The target is a TetR-family transcriptional regulator from Streptococcus, and the binder is a nanobody.

Target sequence: MNVRSHILDSAQELIYQNGFEATSISDITAAAKVGKGQLYHYFSSKKQIGLEVTDQLLADWQKELLENILKDSSQPQRNIGKMLDWICHAHEDQSIYYGCPVGNLIVELSTKDKDFQERLKSFIQDWQMALAANLSQLHPDWTKTKAQTEAKALIAQIQGALVLLKLSQNFNTLTELMDNLRQKCLNS

Starting nanobody: QVQLVESGGGLVQPGGSLRLSCAASGFTLGIRPLAWFRQAPGKEREGVSWLTGVLGTTTYVDSVKDRFTISRHNANNTVYLQMNMLKPEDTAIYYCAAGRRYRSSTPEEDYSYWGQGTQVTVSS

Backbone model:
């Protein structure tokens, strides 16, 4: 096991549960079972750790959601359904629903730090582009602009569903809203 | 406090069955990629079975396909390896591993959590 990777994984879990600002270096060293000297051997600051956690999270979502599910837009109905299923499964069976890890960082950091904001914005733009390609195949009569606008709206609705899951602490909130989105996207 | 603990190993005759358990404490397994690895005497450690994190797709090395089954029980925060029709060549120390949340495919070097291993011996 790589010590550097273990520190990042521990930080990722803490930041997801508590937020970036509320997570201290001491919290990370305790969770990773390392000393501060060991941590500072690999990382110069809490901000470096936060940016690397963000980069790791976004790279994982780029691979799993965008590349593996949405990239080949030749089967848009299946792809959109798989995306919604992936999002539901990513939150299933938690004792506490902390919301969307990407959405949480957007809400916390976008007005506070341009380095975080730019990374998160780039990912949302990539998600919008991948989703719009699928919506264009599903709706050949839509303009490119219409597909882009509808993709952004769908991402906003997914994020809103995850916010409401966080509020309700009831997994049915997410499944009901995702089923509603599935019907609107695939049956109309 | 974050750890994986294997159990269920032992001595079994050829053709027999064992079920290995791997319980996690301090974190949730549910969306992490999970795997079982094994190391036979004098050999390199090799992957045996994998379960992808979010969607839960299973894969197996050819030598155990149709004999071994990986499964996850979220209520107990535990992953299992059911091993049927055991052969002497299945003799090894078996390790469970968990990777970073969201990943579906994880190279061995990227698994962040490892158990200590449990011995499986298949001998007459």
């Amino acid at each position: 096991m790589n010590v550097r990777s273990h520190i990042l994984d521990s930080a990722q879990e803490l930041i997801y549960q508590n937020g970036f600002e509320a997570t201290s270096i001491s919290d990370i060293t305790a969770a990773a079972k390392v000393g501060k000297g060991q941590l500072y051997h690999y990382f110069s600051s809490k901000k470096q750790i936060g940016l690397e956690v963000t980069d790791q999270l976004l790279a994982d979502w780029q691979k799993e959601l965008l590349e593996n599910i949405l990239k080949d837009s030749s089967q848009p109905q299946r792809n959109i359904g798989k995306m919604l299923d992936w999002i539901c499964h990513a939150h299933e069976d938690q004792s506490i629903y902390y919301g969307c890890p990407v959405g949480n960082l957007i809400v916390e950091l976008s007005t506070k730090d341009k380095d975080f904001q730019e990374r998160l914005k780039s990912f949302i733009q990539d998600w919008q582009m991948a989703l719009a390609a699928n919506l264009s195949q599903l709706h050949p009569d839509w303009t490119k602009t219409k597909a882009q606008t509808e993709a952004k709206a769908l991402i906003a609705q997914i994020q809103g569903a995850l916010v409401l899951l966080k509020l309700s602490q009831n997994f049915n909130t997410l499944t009901e809203l995702m089923d509603n989105l599935r019907q609107k996207c695939l049956n109309s | 406090q974050v750890q994986l603990v294997e159990s269920g190993g032992g001595l079994v005759q050829p053709g027999g069955s064992l079920r290995l358990s791997c319980a996690a404490s301090g974190f949730t397994l549910g969306i992490r990629p999970l795997a079982w690895f094994r190391q036979a005497p004098g050999k390199e450690r090799e992957g045996v079975s994998w379960l992808t994190g979010v969607l839960g797709t299973t894969t197996y090395v050819d030598s155990v396909k149709d004999r071994f089954t990986i499964s996850r029980h979220n209520a107990n925060n535990t992953v299992y390896l059911q091993m049927n029709m055991l052969k002497p060549e299945d003799t090894a120390i078996y390790y469970c591993a968990a990777g970073r949340r969201y990943r579906s495919s994880t190279p061995e070097e990227d698994y962040s959590y490892w158990g200590q291993g449990t011995q499986v011996t298949v001998s007459s």

The site is mostly helical. It includes the target's acidic D9, E13, D60 and E64, a largely nonpolar group formed by L57, W61, W86, H89, A90 and P101, and the loop residue D93. Residues are numbered sequentially along each chain, not by an antibody scheme.

All structures and binding changes here are computed, not measured. Each variant makes one replacement in the template, the best nanobody so far, and is compared with it.

## Tryptophan at 54

What does V54→W do in CDR2? Predicted binding is greatly reduced, so the starting design remains the template. Valine lies against the target's W86, H89 and A90, whereas the tryptophan variant cannot be placed on the target reliably. The large ring may simply not fit.

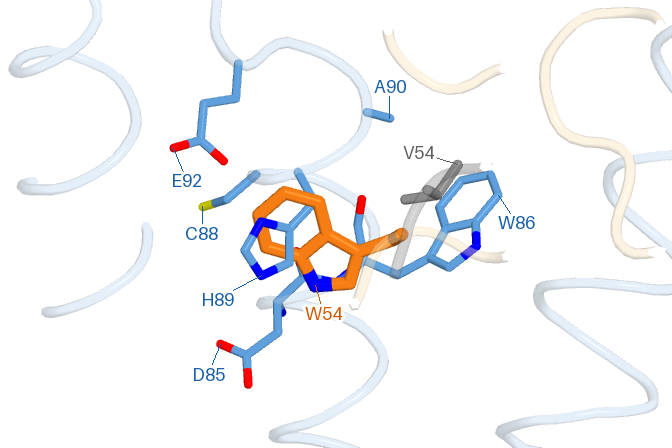
V54→W, laid onto the earlier design's pose, is shown near target W86, H89 and A90, with the old side chain gray, the new one orange and target residues blue. Dashes in these pictures mark polar contacts in a single prediction; a bond that most other predictions lack is treated as absent in the text.

## Tyrosine at 54

How does V54→Y compare? It too leaves predicted binding sharply reduced, and valine stays. Again no trustworthy pose replaces valine's fit against target W86, H89 and A90. The similar results with two aromatics suggest limited room here.

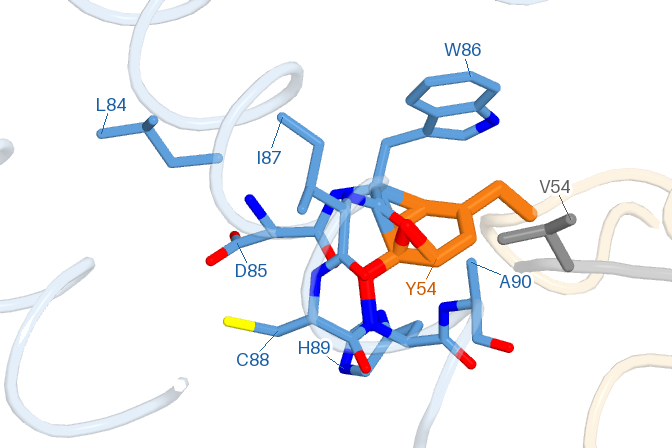
V54→Y is shown near target W86, H89 and A90.

## Glycine at 103

What follows from R103→G in CDR3? Predicted binding is improved, and this variant becomes the template. Arginine rested against target D60 without forming a salt bridge, and glycine only grazes it.

Elsewhere, the nanobody's R32 gains a salt bridge to target D9, while I31 and R101 gain backbone hydrogen bonds with target D93 and Q12. Its S104 loses hydrogen bonds to target E64, and R101 loses some contact with E13. Glycine's flexibility may let the loop settle more favorably overall.

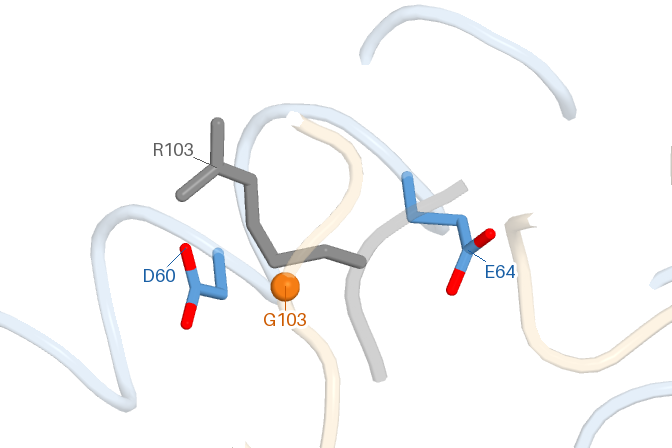
R103→G is shown with target D60 and E64.

## Valine at 55

What happens with L55→V in CDR2? The variant has reduced predicted binding and is set aside. Leucine reaches the target's D85, W86 and H89, but valine only brushes W86, and the nanobody's I31 loses its backbone hydrogen bond with D93. Valine is also hydrophobic, so its shorter reach is the likely problem.

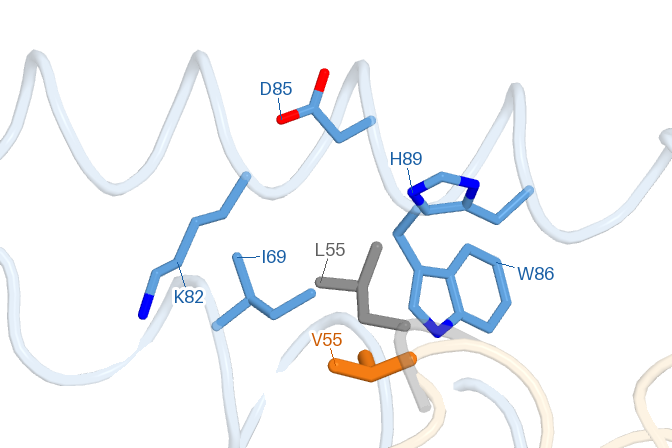
L55→V is shown with target D85, W86 and H89.

## Isoleucine at 100

How does R100→I in CDR3 fare? Predicted binding is much reduced, so arginine is kept. It lies along target Q56 and forms a salt bridge with D60, a pairing that uncharged isoleucine cannot make.

Isoleucine touches target D9 instead. The nanobody's R101 gains contact with Q56 and a salt bridge to D9, while R32 loses its own bridge to D9, and the backbone hydrogen bonds with D93 and Q12 disappear. This suggests that R100 helps hold the loop in position.

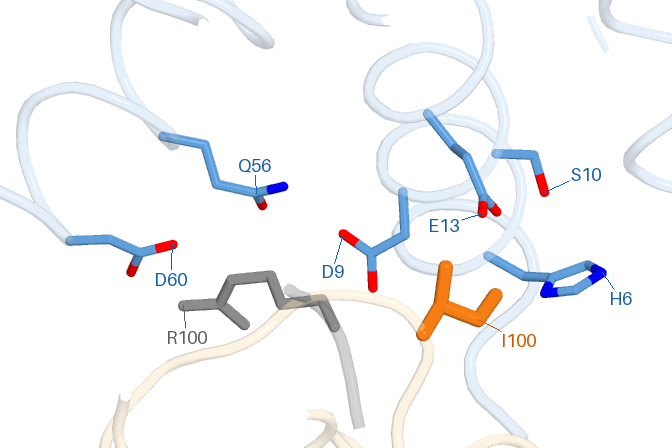
R100→I is shown with target D9, Q56 and D60.

## Isoleucine at 112

And S112→I, further along CDR3? This brings improved predicted binding and is carried forward in the template. Serine scarcely meets the target's M1 and H6, whereas isoleucine nestles against M1, S5 and D9. The larger nonpolar side chain probably buries more surface, outweighing the lost backbone hydrogen bond between nanobody R101 and target Q12.

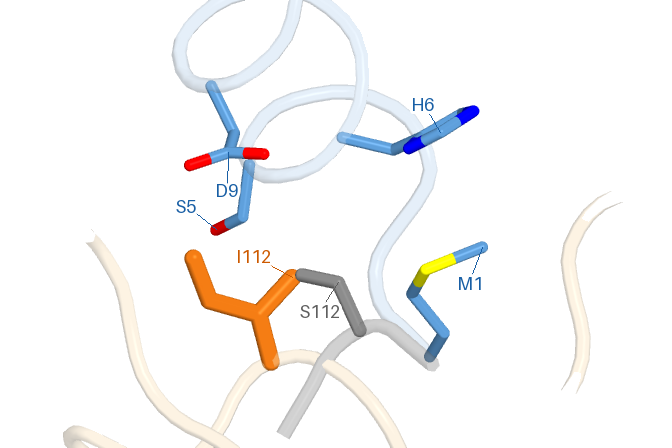
S112→I is shown with target M1, S5, H6 and D9.

## Alanine at 107

What is the effect of P107→A in CDR3? Predicted binding is improved, and alanine joins G103 and I112 in the template. Neither proline nor alanine touches the target consistently, so local contacts do not explain the result.

Elsewhere, nanobody V54 gains a backbone hydrogen bond with target E64, N74 settles against D93, and Y102 against D60. Nanobody V2 and Y113 lose contact with target H6 and M1, respectively. Removing proline's backbone constraint may let the binder sit differently.

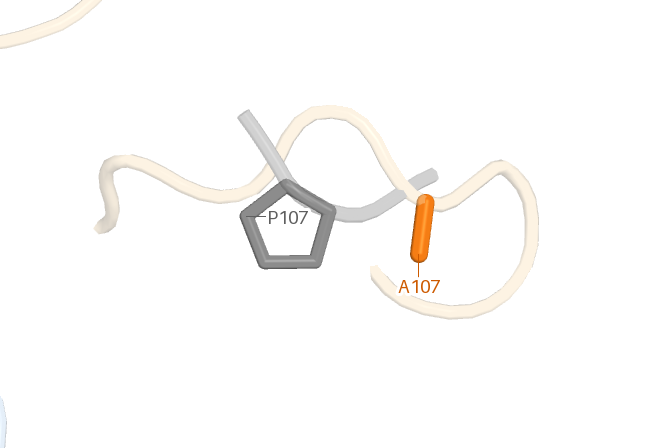
P107→A is shown with no target residue close enough to be drawn.

## Lysine at 102

What does Y102→K do in CDR3? The replacement greatly reduces predicted binding and is dropped. Tyrosine contacts the target's L57, D60, W61, W86 and P101, and lysine retains only D60 and W86. Nanobody S104 also loses a hydrogen bond to target K63, and I112 loses contact with H6. A slender, charged chain seems a poor substitute for a broad ring on this mostly nonpolar patch.

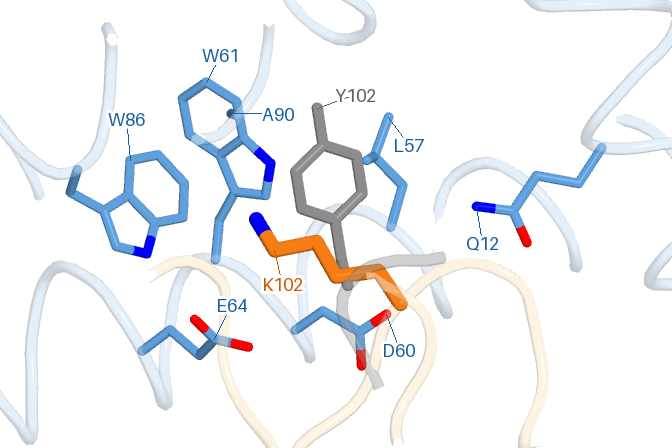
Y102→K is shown with target L57, D60, W61 and W86.

## Phenylalanine at 55

How does CDR2 respond to L55→F? Predicted binding is essentially unchanged, and the template keeps leucine. Phenylalanine preserves the contacts with target D85, W86 and H89 and extends to K82, while nanobody Y102 picks up A90. There appears to be room for a ring, but the added contact brings no clear benefit.

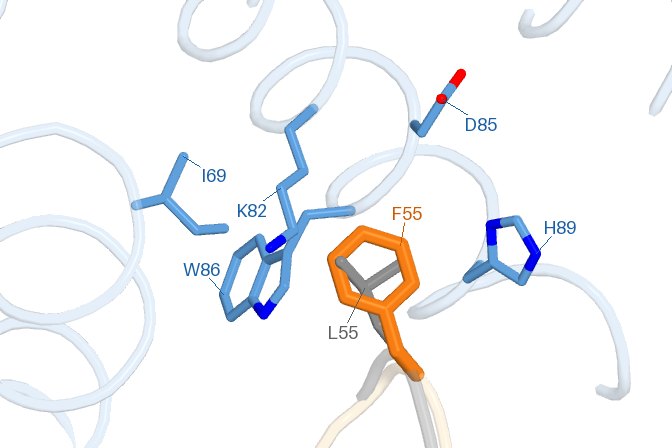
L55→F is shown with target K82, D85, W86 and H89.

## Methionine at 55

What about L55→M? Predicted binding stays about level, so leucine again remains. Methionine covers the same target residues, D85, W86 and H89, though nanobody S104 loses contact with E64. Taken with valine and phenylalanine, this suggests that the position needs a hydrophobic side chain of sufficient length, with some freedom of shape.

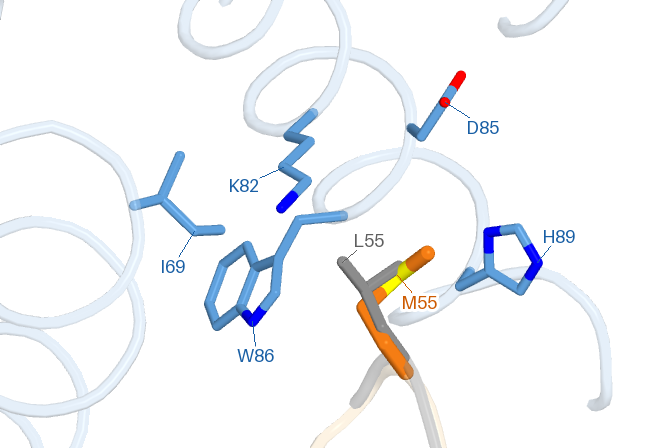
L55→M is shown with target D85, W86 and H89.

## Tryptophan at 32

What comes of R32→W in CDR1? Sharply reduced predicted binding leaves the template as it is. Arginine forms salt bridges with target D9 and E13, while tryptophan merely leans on E13. Nanobody T28 gains contact with target D93, and V54 takes over from S104 against E64. These shifts apparently cannot make up for the missing positive charge.

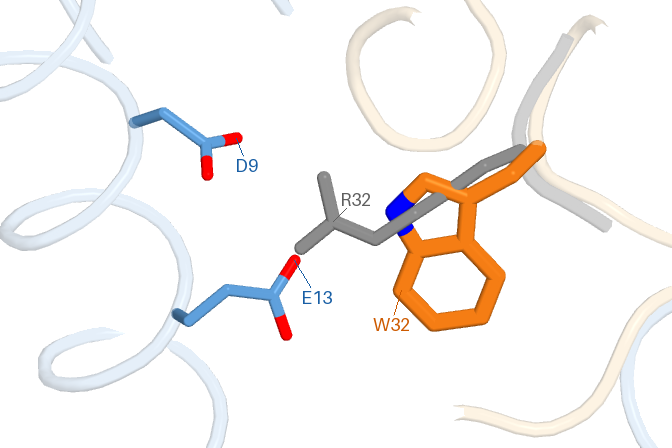
R32→W is shown with target D9 and E13.

## Valine at 104

What is the result of S104→V in CDR3? There is little change in predicted binding, and serine is retained. Serine hydrogen-bonds to target K63 and touches E64, whereas valine, lacking a hydroxyl, simply rests against K63.

Nanobody L55 gains a backbone hydrogen bond with target E64 and contact with I69, and Y102 trades D60 for A90. Serine's hydrogen bond may contribute little, or these shifts may offset its loss.

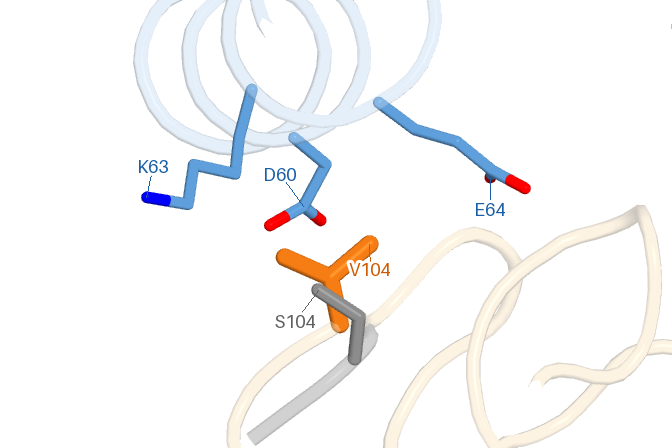
S104→V is shown with target K63 and E64.

## Aspartate at 102

How does Y102→D fare? Predicted binding is heavily reduced, and tyrosine stays. Aspartate hydrogen-bonds to target Q12 and still touches L57 and D60, but gives up W61, W86 and P101. Nanobody I31 also loses target A90, and L55 loses D85 and H89. Since both charges do poorly here, the common cause is probably the loss of the ring's nonpolar surface.

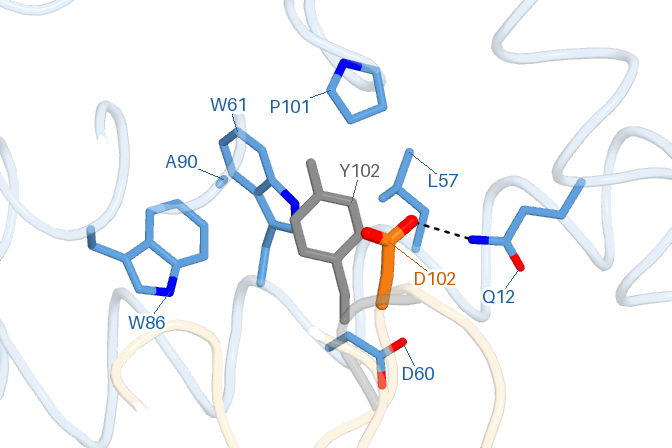
Y102→D is shown with target Q12, L57, D60, W61, W86 and P101.

## Asparagine at 32

What does R32→N do? It reduces predicted binding and is not adopted. Arginine's salt bridges to target D9 and E13 vanish, asparagine finds no lasting partner, and nanobody I112 loses contact with S5. Both a bulky and a small neutral residue fall short, pointing to arginine's charge and reach.

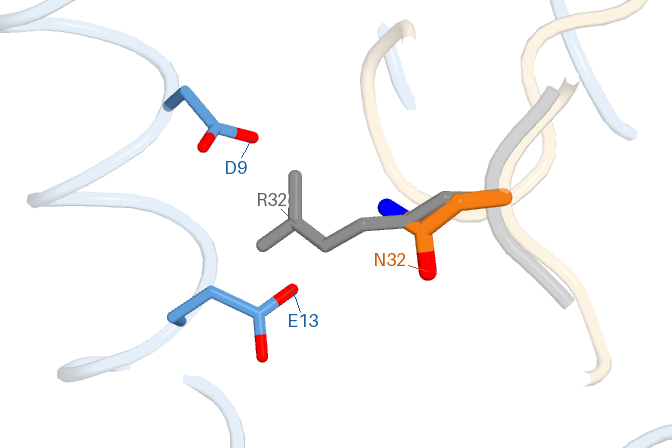
R32→N is shown with target D9 and E13.

## Tryptophan at 101

What happens with R101→W in CDR3? Predicted binding is reduced, so the template keeps arginine. Both side chains lie against target Y16, but only arginine forms a salt bridge with E13. Nanobody Y102 gains target A90, and V54 replaces S104 against E64. The lost charge pair is the likeliest cost.

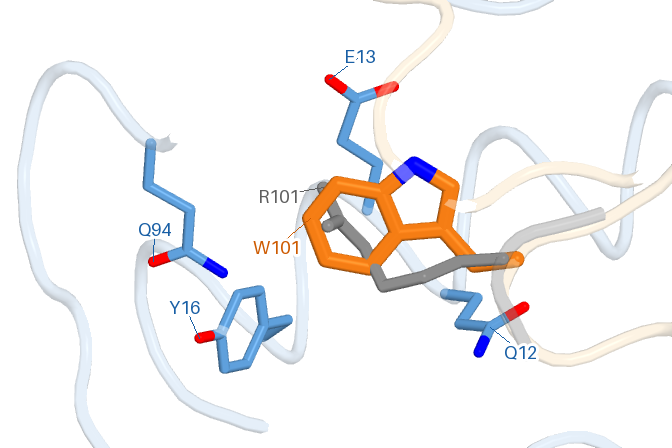
R101→W is shown with target E13 and Y16.

## The resulting design

The best design combines R103→G, S112→I and P107→A. Its predicted binding is greatly improved over the start, and its interface is modelled with confidence.

Final nanobody: QVQLVESGGGLVQPGGSLRLSCAASGFTLGIRPLAWFRQAPGKEREGVSWLTGVLGTTTYVDSVKDRFTISRHNANNTVYLQMNMLKPEDTAIYYCAAGRRYGSSTAEEDYIYWGQGTQVTVSS

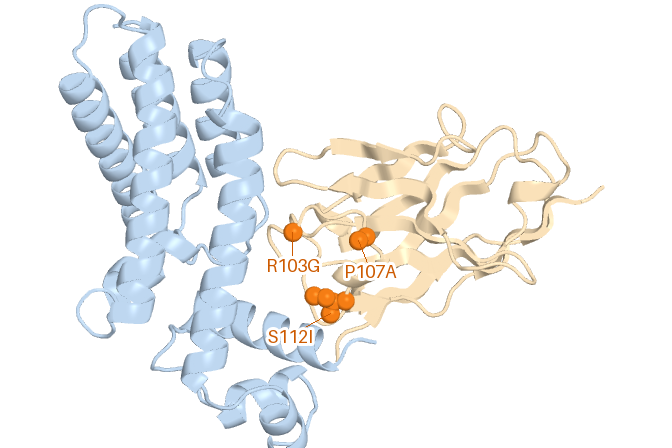
The whole final complex is shown with the target pale blue, the binder pale orange and the side chains that differ from the start as orange spheres.

## What this target wants

The predictions favor arginines facing the target's acidic residues: binder R32 with D9 and E13, R100 with D60, and R101 with E13. They also favor an aromatic ring at binder position 102, where tyrosine meets target L57, W61, W86 and P101.

Beside target W86 and H89, the preferred pairing is a compact valine at binder position 54 and a longer hydrophobic residue at 55, whether leucine, methionine or phenylalanine. In CDR3, isoleucine at 112 suits the target's first helix, glycine at 103 and alanine at 107 seem to help indirectly, and 104 accepts serine or valine.

The changes to avoid, by these predictions, are large aromatics at 54, a shortened side chain at 55, a charged residue at 102, and neutral replacements for the arginines at 32, 100 and 101.